# Reshaping a nanobody against 7,8-dihydroneopterin aldolase

The starting design is a 120-residue nanobody (VHH) docked against 7,8-dihydroneopterin aldolase from a gammaproteobacterium. All structures and outcomes here are computed rather than measured, and real binding may differ.

Target sequence: MRIEIERLRVDATIGAYAEERLIEQTLWLDITLDYEAELATATDTFEHAVDYDALTRRLSAYVKESKFVLIETAAKRCCDFLFESFPVRSVTVVVSKPSALERAETVRAIAQKPDQ

Starting nanobody: QVKLQQSGGGLVQPGGSLRLSCAASESVISRSTVGWYRQAPGNQRELVATISPEDKTAYADSVKGRFTISRDNAKNTVYLQMNNLEPGDTAVYYCNLGVKDEFGELWYYWGQGTQVTVSS

Predicted starting complex, target first:
Amino acid sequence: MRIEIERLRVDATIGAYAEERLIEQTLWLDITLDYEAELATATDTFEHAVDYDALTRRLSAYVKESKFVLIETAAKRCCDFLFESFPVRSVTVVVSKPSALERAETVRAIAQKPDQ
Amino acid sequence: QVKLQQSGGGLVQPGGSLRLSCAASESVISRSTVGWYRQAPGNQRELVATISPEDKTAYADSVKGRFTISRDNAKNTVYLQMNNLEPGDTAVYYCNLGVKDEFGELWYYWGQGTQVTVSS
């Protein structure tokens, strides 16, 4: 089963500049999950299906608390967090920072687990 | 807070048997959904067996009839009995518990992994 969560908004501290360490900026997260749904339905249990509401709440809290400097680190650590916290086969996280560059609409970092 | 300690595993010849154990640090097994996962190098982590709190079981087709998941609530331990092992069963095996907290929210816990090697 593949599930996509598009444009999860997270307001968090991100960036290396001193002024950035004092504020929150909007990050957009796109999350792709792959998990085993067929065995979960055979036992009629929710526990092996992914609870998307819990996932998005826990991930958002993790990003806010972490105060990442680099979006590359944020993307990698979000993948690690989700892969450790949920019974997924694979996860891809895209972290977008639209405020990063004046001459670009956004900058994205893309990470996945397991690594290909 | 729940910690899972795995044991069992090792090297076995084709056709052999192993029993994997997964012991929880708290008395949670009776109310947990348990999954056994395996991961071979270069592959995704796959669910091979699951048991619900109501003792409903399901197995991946690749292990059906050869593997049996069970639990012992008194020992707070889950088992995977693996019979007629084949070289394709070589992987690191992980137990996973899905446990609801007092607010009904679901939390997942992983064991540390146990290597199973079936020599040809």

Residues are numbered sequentially along each chain, not by an antibody scheme.

In CDR3, binder E105 forms salt bridges with target R57 and R58 on a helix, where L106 and W107 also engage R58. Binder Y108 lies against target E47, S85, F86 and P87. Binder Y37 and T50 hydrogen-bond to target H48, while framework residues R45 and W110 hydrogen-bond to the target backbone between F83 and V88.

Each mutant is built on, and compared with, the working design, the best so far. Swaps always name binder residues.

## 1. T57I+E105D

With T57I+E105D, the binder is predicted to bind less readily. In CDR2, position 57 only grazes target T43 either way. In CDR3, D105 keeps the salt bridge to target R57 but loses R58, and binder W110 stops packing on target E84. Aspartate has the same charge as glutamate with less reach, a plausible cause of the loss. Neither swap is kept.

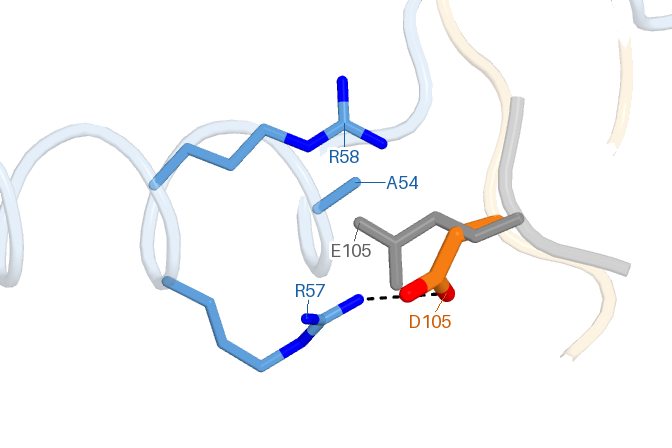
E105D beside target A54, R57 and R58, with the old side chain gray, the new one orange and target residues blue. The close-ups each come from a single predicted structure, whose polar contacts are dashed; the discussion ignores those that don't recur across predictions.

## 2. L106N+W107Y

Predicted affinity for L106N+W107Y falls sharply, and the model finds no reliable docking. In the working design, L106 packs against target F46 and E47, and W107 against R58. A small polar amide and a smaller ring probably offer too little nonpolar surface to replace them, though their effects cannot be separated.

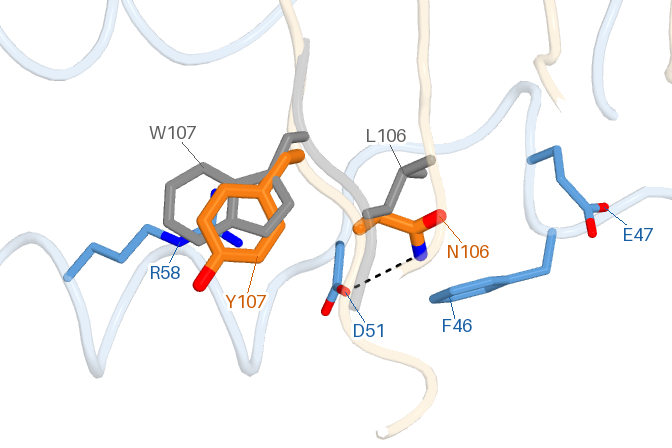
L106N+W107Y with target F46, E47 and R58.

## 3. K56N+V99R

Were the binder to take on K56N+V99R, the expected result would be improved binding. In CDR2, N56 merely brushes target T43, which the lysine packed against. Position 99 in CDR3 has no lasting contact before or after. Elsewhere, binder R45 gains a backbone hydrogen bond with target R89, while W110 loses its packing on target E84. The local contacts do not explain the gain. Both swaps enter the working design.

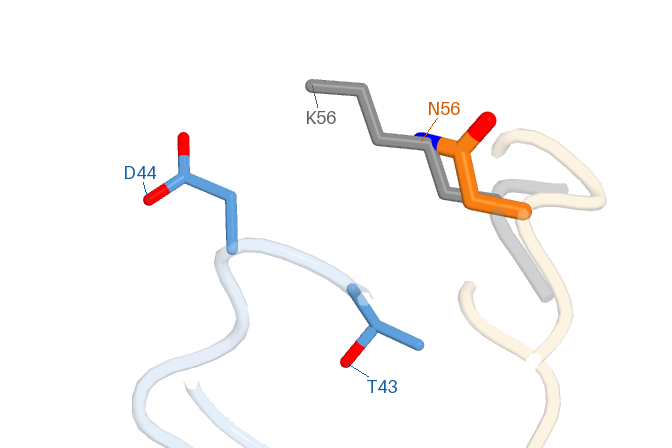
K56N near target T43 and D44.

## 4. G98A+Y108F

The prediction for G98A+Y108F is enhanced affinity. Y108 hydrogen-bonded to the backbone of target E47 and A49. Lacking the hydroxyl, F108 gives up these bonds and packs among target F46, A49, F86 and P87, largely nonpolar surroundings that may suit a plain ring. A98 makes no persistent contact where glycine skimmed target E47. Binder E105 gains packing on target A54, and T33 loses a hydrogen bond to target E47. The pair is carried forward and shares the credit.

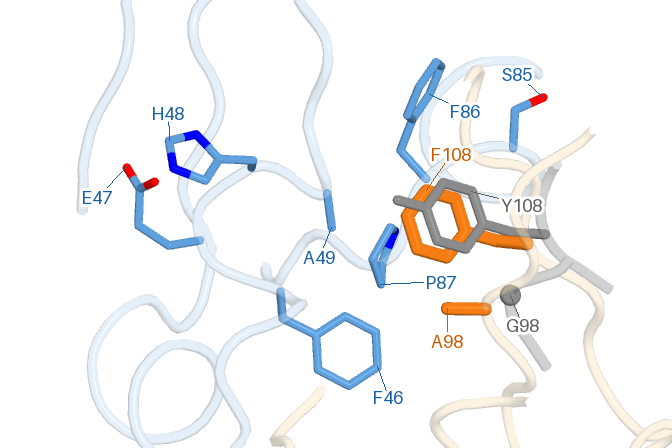
G98A+Y108F with target F46 through A49 and S85 through P87.

## 5. A98V+F108M

In the A98V+F108M mutant, modelled recognition is far poorer than in the working design, with no dependable pose. Flexible methionine may not replace the flat ring lying against target F86 and P87. Alternatively, branched valine may crowd the base of CDR3, although A98 had no stable target contact.

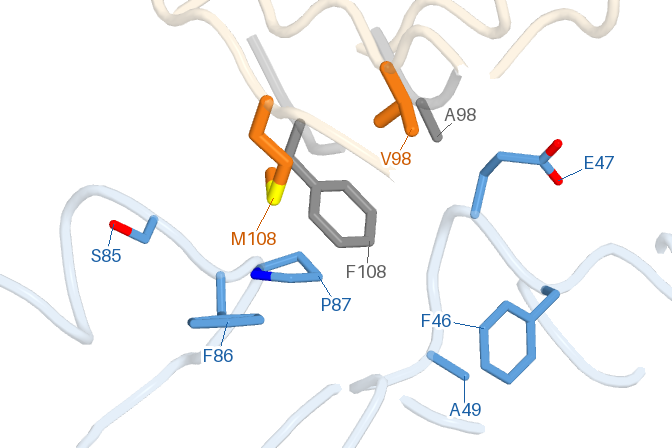
A98V+F108M near target F46, A49, F86 and P87.

## 6. N56W+F108L

Carrying N56W+F108L, the binder is expected to bind much less readily. N56 lightly touched target A42 and T43, and the bulkier tryptophan finds no steady partner. L108 packs on target S85, F86 and P87 but misses F46 and A49, while binder Y37 and W110 both lose target P87. Leucine may be too small to span the site, though W56 could also contribute.

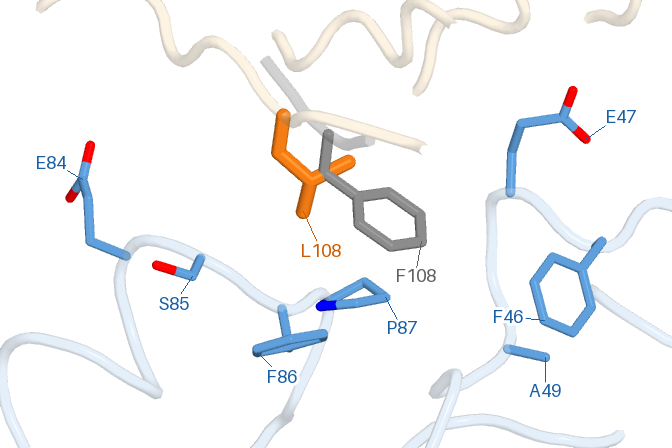
F108L among target F46, A49, S85, F86 and P87.

## 7. L106E+W107E

Computed affinity for L106E+W107E drops steeply, and the model cannot place the binder with confidence. L106 now rests on target A49, and W107 on R58. Acids might seem suited to a nearby arginine, but these swaps remove nonpolar packing and add negative charge near target E47. Either could be costly.

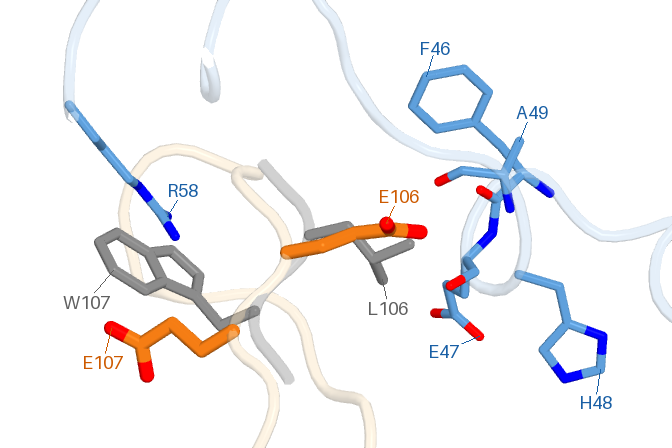
L106E+W107E with target E47, A49 and R58.

## 8. Y59R+E105R

Were the binder to adopt Y59R+E105R, a large loss of binding would be expected, and no convincing complex emerges. Y59 in CDR2 only grazed target L39, whereas E105 paired with target R57 and R58. Arginine at 105 would face like charges, making repulsion the likelier explanation.

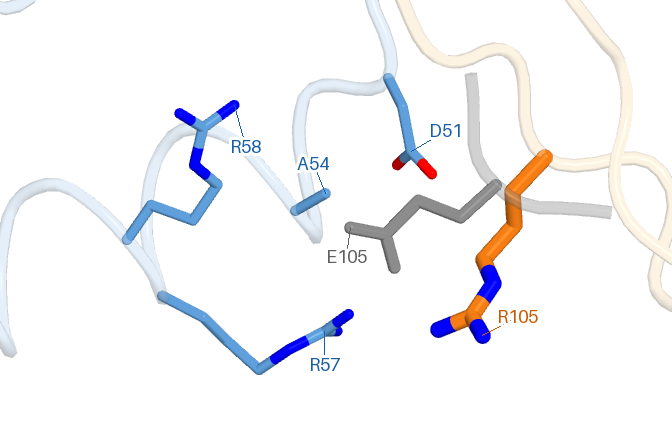
E105R beside target A54, R57 and R58.

## 9. T50E+A98S+E105Y

The model marks T50E+A98S+E105Y as strongly affinity-reducing and gives no trustworthy pose. Tyrosine cannot form the salt bridges of E105. Glutamate at 50 also puts a charge where threonine now packs on target T43, while serine replaces an alanine with no regular contact. The blame cannot be apportioned.

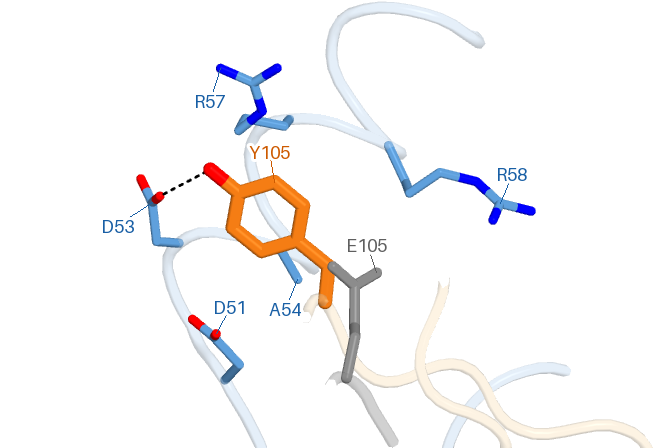
E105Y near target D51, R57 and R58.

## 10. Y59E+E105Y

For Y59E+E105Y, predicted recognition is much poorer than in the working design, and the docking is again uncertain. Y59 had only a glancing contact with target L39. E105Y now fares badly in different company, which suggests that the acid facing target R57 and R58 matters, although E105Y is never tested alone.

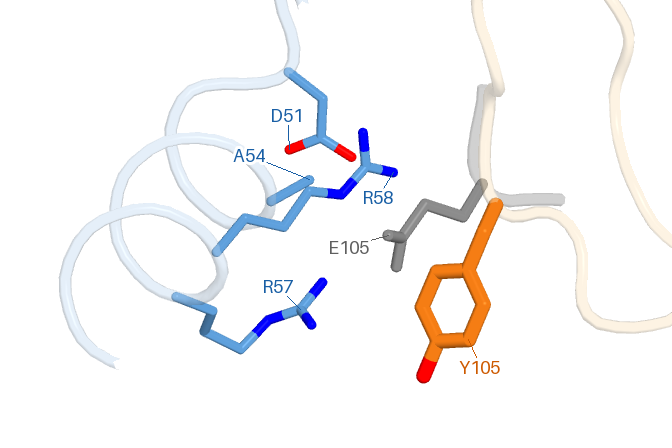
E105Y laid onto the earlier design's pose, beside target A54, R57 and R58.

## 11. V34L+T50I+A58F

With V34L+T50I+A58F, the binder is predicted to bind more readily. In CDR2, I50 packs on target F46 and H48, where threonine met T43. F58 reaches target E38 and F46, where alanine scarcely touched L39 and A42. Binder S52 and N56 also gain target F46, and F108 gains H48. The larger nonpolar side chains appear to enclose the F46 ring. Position 34 in CDR1 has no lasting contact either way, so its role is unclear. All three swaps join the working design.

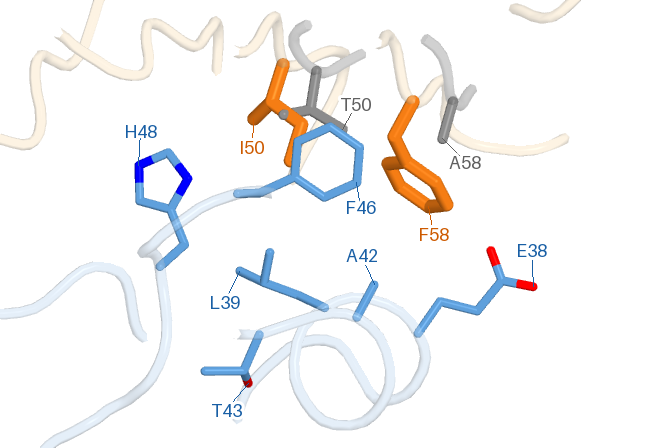
T50I+A58F with target E38, L39, F46 and H48.

## 12. I50T+T57V+F108H

Predicted affinity for I50T+T57V+F108H goes down. Restoring threonine at 50 forfeits its packing on target F46 and H48, and V57 loses a faint touch on F46. H108 retains target P87 but loses H48, S85 and F86. Binder T33 and S52 also leave target F46, although F58 gains L39. Smaller, more polar residues at 50 and 108 seem to loosen both packing sites.

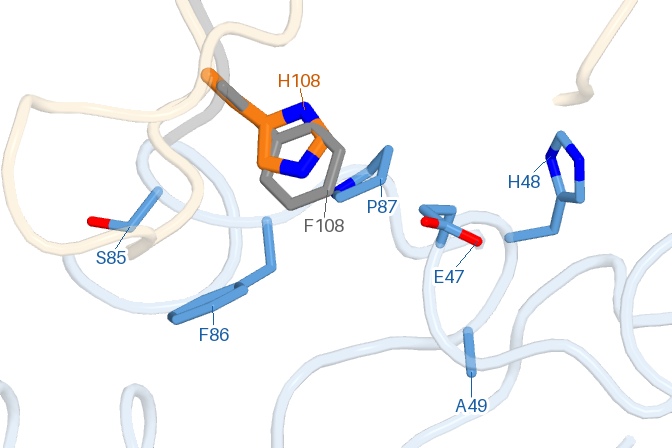
F108H among target H48, S85, F86 and P87.

## 13. L106R+F108W

Were the binder to take on L106R+F108W, weaker binding would be expected. R106 keeps the backbone hydrogen bond to target R58, which needs no particular side chain, but loses the packing on E47. W108 holds target F86 and P87 but loses H48 and S85, and binder S52 and N56 lose F46. The larger ring may shift the fit, or the new positive charge may sit poorly near target R58.

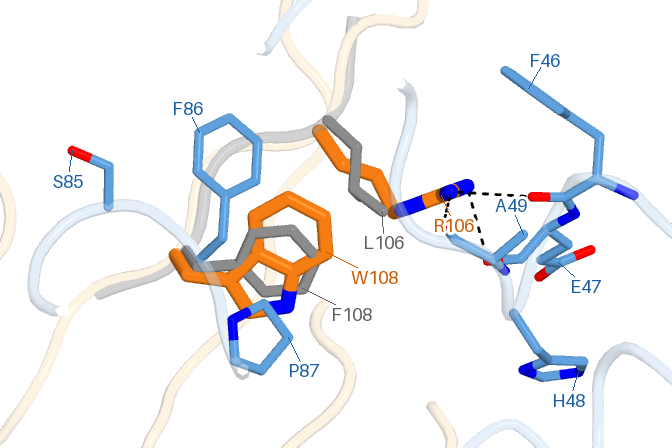
L106R+F108W with target E47, H48, F86 and P87.

## 14. N56T+N96D+A98T

The forecast for N56T+N96D+A98T is greatly reduced affinity, with no settled binding mode. In the working design, N56 packs on target T45 and F46, N96 hydrogen-bonds to H48, and A98 now packs on H48 too. Adding charge and bulk beside that histidine may disturb a snug fit, but no single swap is isolated.

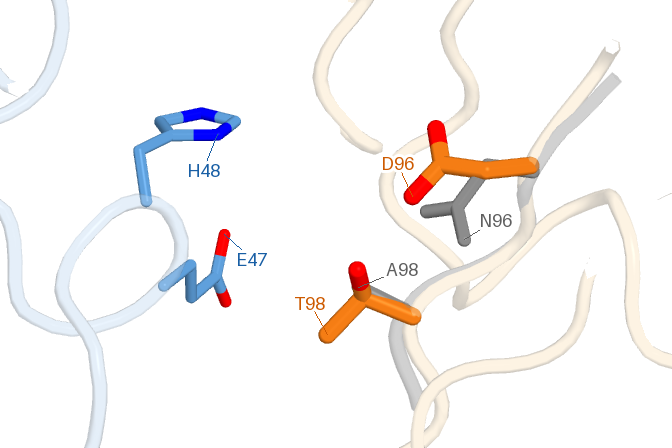
N96D+A98T beside target E47 and H48.

## 15. K100A+F108K

In the K100A+F108K mutant, computed recognition is far below that of the working design, and no credible pose is found. K100 in CDR3 only brushed target E47, whereas F108 packed among H48, S85, F86 and P87. Replacing this enclosed ring with a charged chain is the more probable cause.

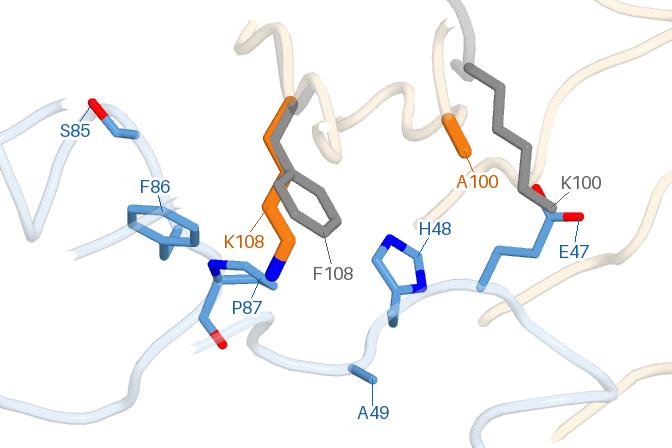
K100A+F108K laid onto the earlier design's pose, near target E47, H48, F86 and P87.

## 16. S52G+L106V

With S52G+L106V, the binder is expected to bind about as before. G52 loses the serine's contact with target F46. V106 keeps the backbone bond to target R58 and packs on F46 in place of E47. Binder F58 loses target F46, and F108 loses H48. Valine may compensate, or these contacts may be individually dispensable. The working design stays unchanged.

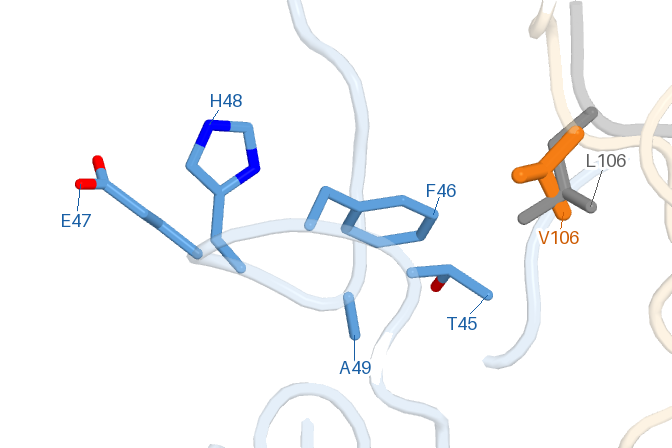
L106V near target F46 and E47.

## What this target wants

The best design is mutant 11, which carries V34L+T50I+K56N+A58F+G98A+V99R+Y108F. It is predicted to bind far better than the start, and its interface is modelled with confidence.

Final sequence: QVKLQQSGGGLVQPGGSLRLSCAASESVISRSTLGWYRQAPGNQRELVAIISPEDNTFYADSVKGRFTISRDNAKNTVYLQMNNLEPGDTAVYYCNLARKDEFGELWFYWGQGTQVTVSS

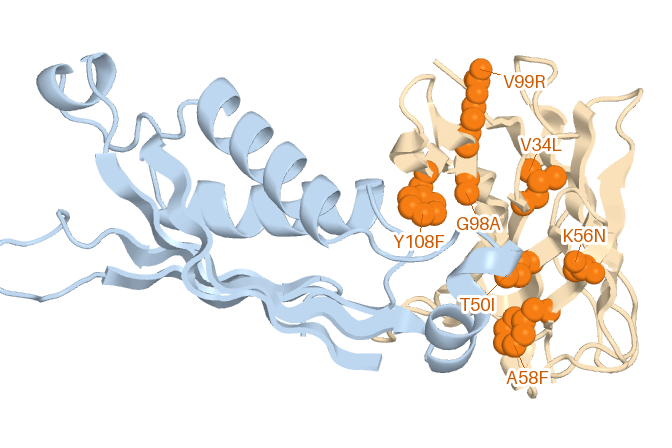
The final complex, with the target pale blue, the binder pale orange and the side chains that differ from the start as orange spheres.

The predictions favor glutamate at binder 105, with the charge and reach to engage target R57 and R58. Beside it, they favor leucine or valine at 106 and tryptophan at 107. Phenylalanine is the preferred residue at 108, against target H48, S85, F86 and P87. Around target F46 and H48, they favor nonpolar I50 and F58, with N96 as a hydrogen-bond partner and a small alanine at 98. Binder framework residues Q44, R45, L47 and W110 also carry the interface but are never varied.

The predictions argue against shortening, neutralizing or reversing the acid at 105, placing charged or polar side chains at 106, shrinking 107, crowding 98, or exchanging F108 for a nonaromatic, polar or larger residue. Because every mutant combines swaps, these preferences are inferences from the series as a whole.